User: What chemical problem does this site on bacterial 4-hydroxy-4-methyl-2-oxoglutarate aldolase pose for a 90-residue minibinder?

Target: MTDEATADVCDRLEGTARTCTAQLRLYGGRVRFGGVIDTVRCREDNVLVRTALSRPGQGRVLVVDGAGSLRTALLGDALALLARDNGWSGVIVHGAVRDVARLRELDFGMAALGSNPHRSGKAGTGTAGEPVSFGEVVFTPGDTVHVDEDGVVLVPRGAD

Starting binder: SLKDGEVRISPFFMILEDYEGKLFAFVILEILYKDDGQEFRRLIVLAPIPKDEVDESYLDKSINVTVTVLGKEYPVTVPLSELLEWVKNN

A model of the two together, with the target as the first chain:
């Protein structure tokens, strides 16, 4: 049930659900989304973000730990459109996005720290498919997230 | 779709453009596995190679790596002749 409001998830799963304290903004046109997660860790380098989103999403959410950098965008309108078309529910970015006006019109979930018009590098560094940590939460592949205007709730695999 | 305990390791390639317009071919492993009924994906970038440096000198070369999945080691060989063929068609 990935369309459930985050506050309702917290009430229902008190003691189990975890809330992310990173103050993310919703940039996509889909303002409530969720799913089982995949992960990427990177810094100002979106090769792995692009790689992951080019694969079948199957309703999943990609959680990207961009180290909180607002210096370059890890994702813009073209990649967001590709991700939606590949069946991703959305992306959570601990970092920056770009093309905000275009993203707002897209039926796709996107939460990020902020925006920057500068694109990221292509060195191909980072990891994909390992736990990532930000906002006082560890996001482990296979967990479920719920996202809305109140924030991000993580439910550990097997806990719901 | 995977059977429980199954591991599939597949190479694939992408061409991406850097800040300065230079094209790089990326050699990437996709590791799909199923554990306790749930499917997972890992991705490993094995190499960026400048696209203009991918030529016939790669016909006899390979990238070799060992990945660990669910406590088991999997040796993987990616023949770079496959990268060369792919670059010629992309």
């Amino acid at each position: 049930m990935t369309d459930e409001a985050t506050a309702d998830v917290c009430d229902r799963l008190e003691g189990t659900a975890r809330t992310c304290t990173a103050q993310l903004r919703l940039y996509g046109g889909r303002v409530r989304f969720g799913g089982v997660i995949d992960t990427v860790r990177c810094r100002e380098d979106n090769v792995l973000v692009r790689t992951a989103l080019s694969r079948p999403g199957q309703g999943r959410v990609l959680v990207v730990d961009g180290a909180g950098s607002l210096r370059t965008a890890l994702l813009g309108d073209a990649l967001a459109l590709l991700a939606r078309d590949n069946g991703w529910s959305g992306v959570i970015v601990h970092g920056a996005v770009r093309d905000v006006a275009r993203l707002r019109e897209l039926d796709f979930g996107m939460a990020a720290l902020g925006s920057n018009p500068h694109r990221s590098g292509k060195a191909g560094t980072g990891t994909a498919g390992e736990p990532v940590s930000f906002g006082e939460v560890v996001f482990t592949p296979g967990d479920t997230v719920h996202v809305d205007e109140d924030g991000v709730v993580l439910v550990p695999r097997g806990a719901d | 779709s995977l059977k429980d305990g199954e591991v599939r390791i597949s190479p694939f390639f992408m061409i991406l453009e850097d800040y300065e317009g230079k094209l790089f071919a990326f050699v990437i492993l996709e590791i799909l596995y199923k554990d306790d009924g749930q499917e997972f994906r890992r991705l490993i970038v094995l190499a960026p190679i400048p696209k203009d440096e991918v030529d016939e000198s790669y016909l006899d070369k390979s990238i070799n790596v060992t990945v660990t999945v669910l406590g088991k080691e999997y040796p993987v060989t990616v023949p770079l002749s496959e990268l060369l063929e792919w670059v010629k068609n992309n």

Model: The site mixes nonpolar helical residues with loops rich in arginine and glycine, so a binder must cover greasy surface while accommodating charges and exposed backbone. The starting design meets it with three strands and their loops. All structures and binding outcomes here are computed rather than measured.

User: What do the binder edits E17D, Y19F and R42M do?

Model: This variant ranks far worse than the start. Originally, binder E17 grazes target R119 and K122, loop residue Y19 rests on target H118, and R42 meets target G129. No reliable complex emerges, so the cause is unclear.

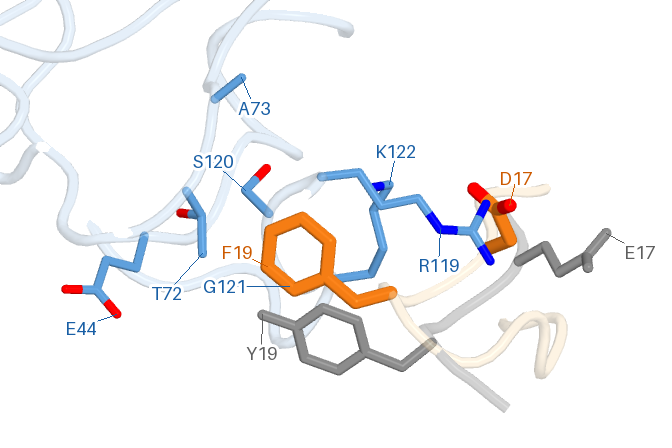
Y19F and E17D overlaid on the earlier pose near target R119 and K122, with old side chains gray, new ones orange and target residues blue. Each close-up shows one of several predicted models, with close polar atoms joined by dashes; the text follows the consensus of the predictions, so the two can differ.

User: How about E17K with R41H?

Model: Predicted binding is much weaker. On strand 3, binder R41 forms a salt bridge with target D38 and a hydrogen bond to the target P56 backbone. Histidine keeps neither, and binder L43 loses its backbone bond to target A128. Histidine is probably too short and weakly charged, though E17K, beside target K122, may contribute.

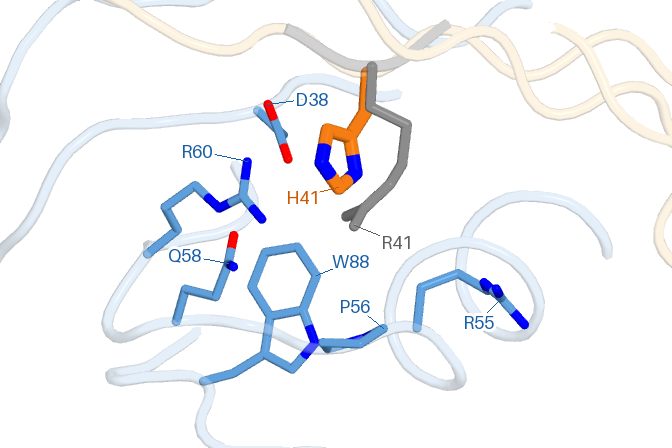
R41H with target D38, P56 and R60.

User: And E30W with R42E?

Model: The pair brings a large predicted loss. Tryptophan removes the charge that pairs binder E30, on strand 2, with target R55, while R42E reverses a charge beside target G129. Either could matter, but the new contacts cannot be modelled dependably.

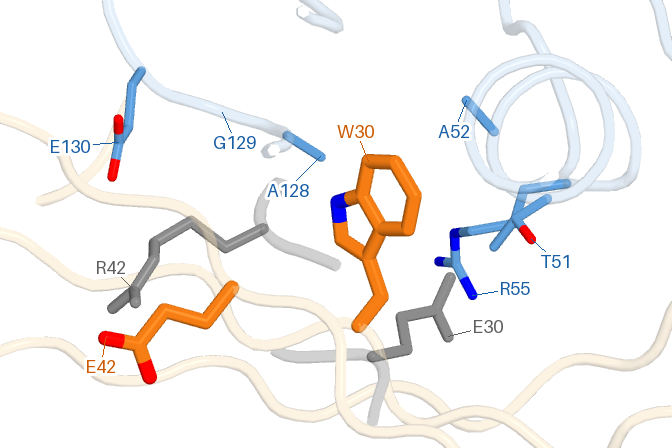
R42E and E30W with target R55, G129 and E130.

User: What about E17F and I28A?

Model: They are predicted to be very damaging, leaving no credible binding arrangement. Binder I28, on strand 2, covers target T51, which alanine may fail to reach, while E17F puts a nonpolar ring near charged groups. The start remains the current lead.

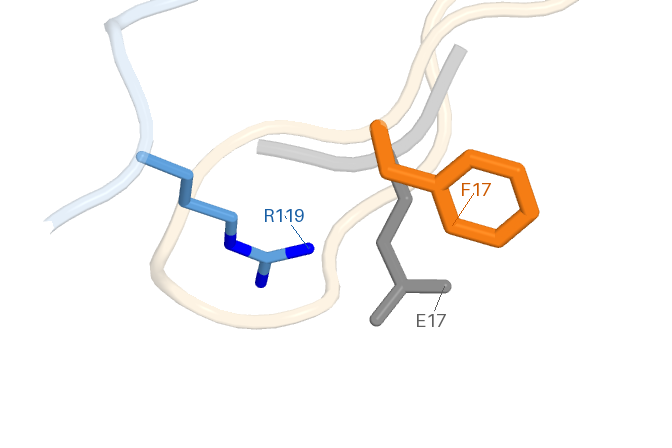
E17F overlaid on the earlier pose beside target R119.

User: How do L16Y and R42I fare?

Model: This variant ranks better and becomes the current lead. On strand 1, binder L16 lies against target V47, R50 and K122. Tyrosine keeps the V47 and R50 packing and adds hydrogen bonds to target T51 and the V47 and T51 backbones. Those bonds may help, but so may R42I, which removes a positive charge near an arginine-rich surface and only brushes target A128 and G129.

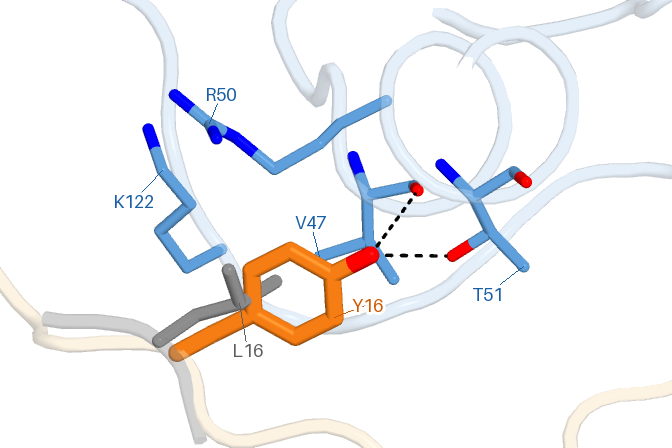
L16Y with target V47, R50, T51 and K122.

User: What happens with Y19W and E39Q?

Model: They are predicted to destabilize the complex greatly. In the current lead, binder Y19 hydrogen-bonds to the target backbone at R119 and G121, while binder E39 skims target Q58 and R60. Tryptophan may fit that loop poorly, although no trustworthy structure is available to check.

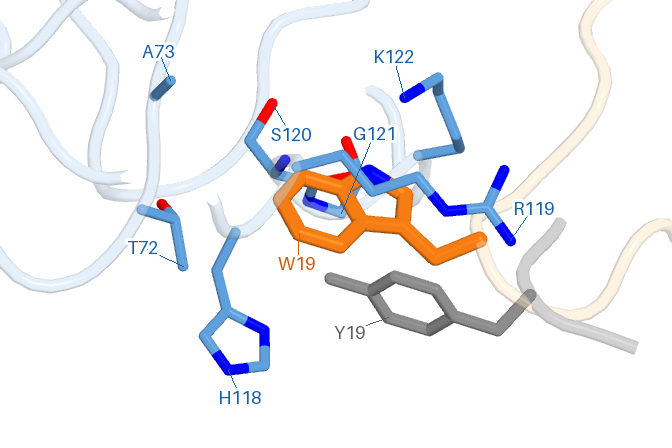
Y19W overlaid on the earlier pose near target R119, S120 and G121.

User: And Y19Q with L43Y?

Model: The result is a predicted gain, and both edits carry forward. Binder Q19 keeps hydrogen bonds to target R119 and contacts S120 instead of G121. Binder Y43 retains leucine's contacts with target T51, A52 and A128, including the backbone bond, and also reaches R55. Aromatic rings pair well with arginine, which may explain part of the gain. Meanwhile, binder Y16 shifts its hydrogen bonding to target N46.

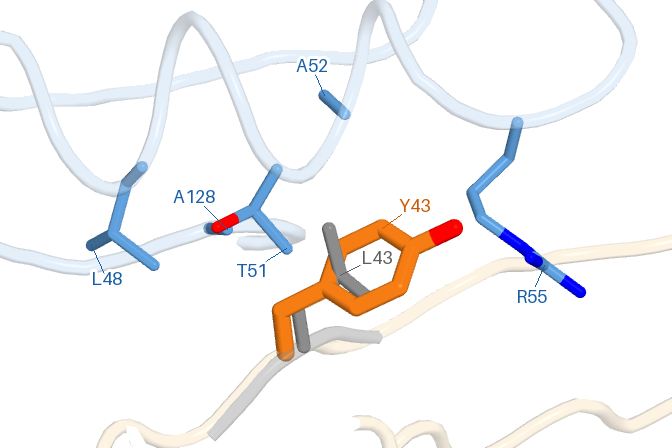
L43Y with target T51, A52, R55 and A128.

User: What do M14L and Q38E do?

Model: This variant ranks worse than the current lead. Binder position 14 trades target R50 for T51, and binder position 38 keeps target R157 but loses G142. The new glutamate forms no salt bridge, so its charge may be poorly compensated.

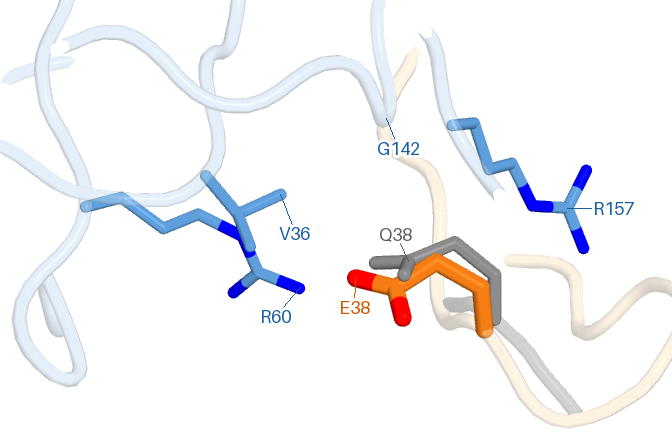
Q38E with target G142 and R157.

User: How about D35N, I42L and Y43T?

Model: Predicted binding is far weaker, with no convincing placement for the binder. D35N removes the charge that pairs with target R157, and Y43T removes the ring covering target T51, A52 and R55. Both are plausible causes, though I42L cannot be excluded.

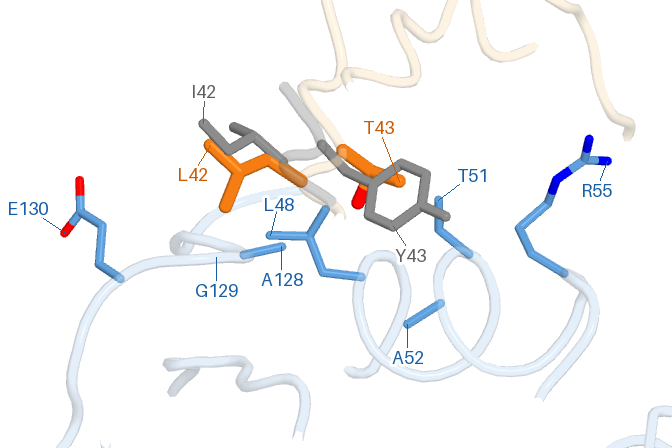
Y43T and I42L overlaid on the earlier pose near target R55, A128 and G129.

User: And Q38P with V45T?

Model: These strand 3 edits rank far worse, and their contacts are uncertain. Proline lacks a backbone hydrogen-bond donor and may distort the strand beside target G142 and R157. Threonine adds polarity where binder V45 meets target L48.

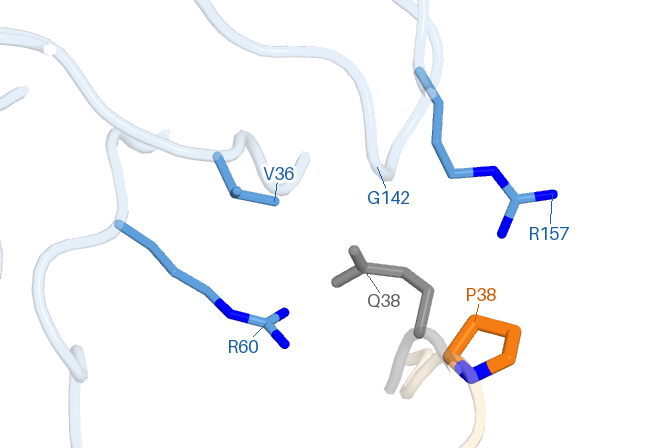
Q38P overlaid on the earlier pose near target G142 and R157.

User: What about F12Y, Y16H and E17K?

Model: They are predicted to be tolerated, ranking about level, so the current lead stays. Binder Y12 keeps phenylalanine's contacts with target T51 and R55, and binder H16 hydrogen-bonds to target R50 instead of N46. Binder K17 only grazes target K122, and its tolerance here suggests that R41H drives the earlier loss.

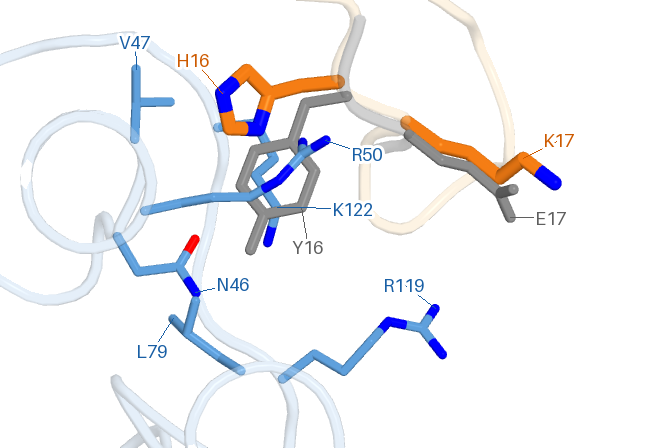
Y16H and E17K with target N46, R50 and K122.

User: How do Q19L and F26K fare?

Model: They bring a large predicted loss, and no clear complex emerges. Leucine cannot make binder Q19's side-chain hydrogen bond to the target R119 backbone. On strand 2, F26K replaces a ring lying against target V47 and K122 with a charge that K122 may repel.

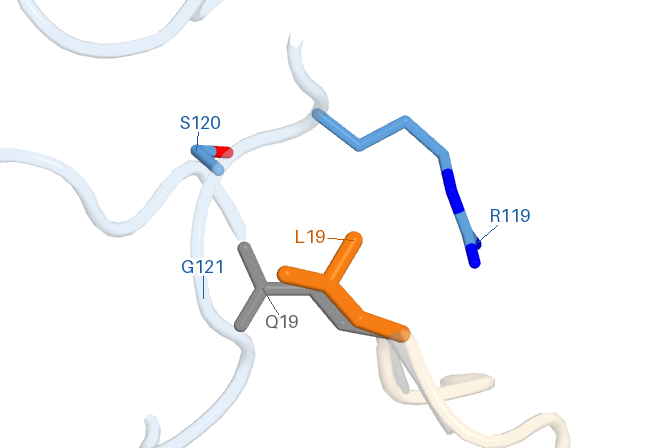
Q19L overlaid on the earlier pose near target R119, S120 and G121.

User: What do E30Q and Y43F do?

Model: The variant ranks far worse. Binder E30's salt bridge with target R55 becomes a neutral side chain's hydrogen bond. Binder F43 keeps tyrosine's packing but loses the backbone bond to target A128, and binder Y16 and F26 also shed contacts. Either edit could be responsible.

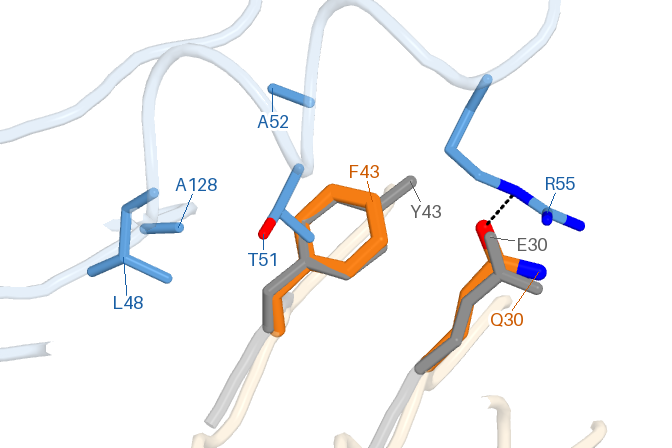
Y43F and E30Q with target T51, R55 and A128.

User: And D35Q with F40W?

Model: They are predicted to be strongly destabilizing. Binder Q35 loses aspartate's salt bridge and backbone hydrogen bond to target R157. Binder W40 keeps phenylalanine's contact with target P141 but also lets go of R157. A looser hold on that arginine probably contributes.

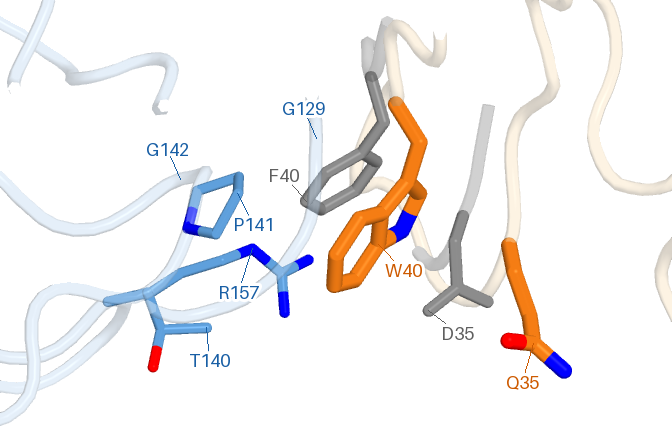
F40W and D35Q with target P141 and R157.

User: What happens with F12I, Y16L and P48R?

Model: Predicted binding is stronger, making this the current lead. Binder P48 scarcely reaches target A123, whereas arginine lies against K122 and A123 and hydrogen-bonds to the K122 backbone. Binder I12 keeps target R55 but leaves T51, and binder L16 gives up target N46. Elsewhere, binder E17 gains a salt bridge with target R119, while binder D35 loses its own with target R157. Arginine's reach may drive the gain, but no variant isolates it.

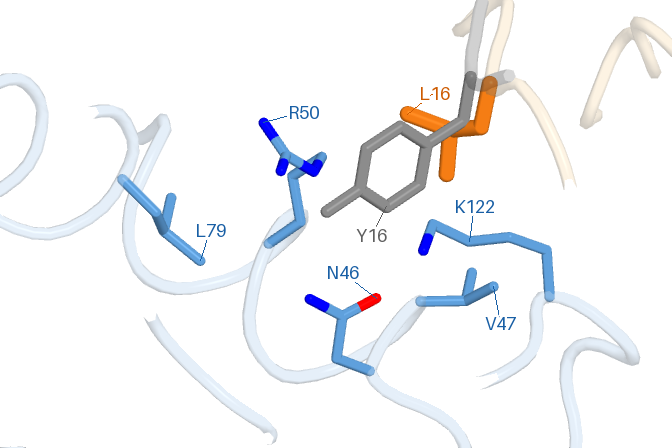
Y16L with target N46, V47, R50 and K122.

User: Which design ranks best overall?

Model: That last variant, which ranks far better than the start. It carries F12I, Y19Q, R42I, L43Y and P48R, with position 16 back to leucine.

Final binder: SLKDGEVRISPIFMILEDQEGKLFAFVILEILYKDDGQEFRIYIVLARIPKDEVDESYLDKSINVTVTVLGKEYPVTVPLSELLEWVKNN

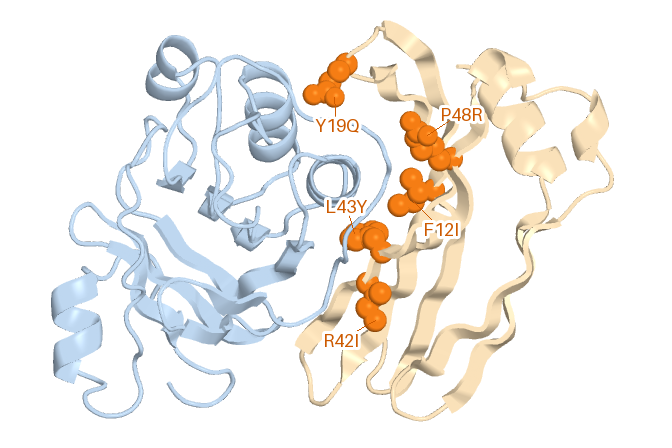
The final complex, with the target pale blue, the binder pale orange and side chains that differ from the start as orange spheres.

User: What does this target want from a binder?

Model: The predictions favor a nonpolar center surrounded by matched polar groups, though combined edits make each preference an inference. Binder M14, L16, F26, I28 and V45 cover the target's helical patch, and binder Y43 adds a ring against target R55 and a backbone bond to target A128.

Around that center, they favor binder R41 opposite target D38, binder E30 opposite target R55, and binder D35, Q38 and F40 around target R157. Hydrogen-bond donors at binder positions 19 and 48 suit the target backbone at R119 and K122. Binder positions 12 and 16 accept either aromatic or aliphatic side chains.

The predictions argue against neutralizing the paired charges, shrinking the central side chains, making binder positions 26 or 45 polar, or putting proline at binder position 38.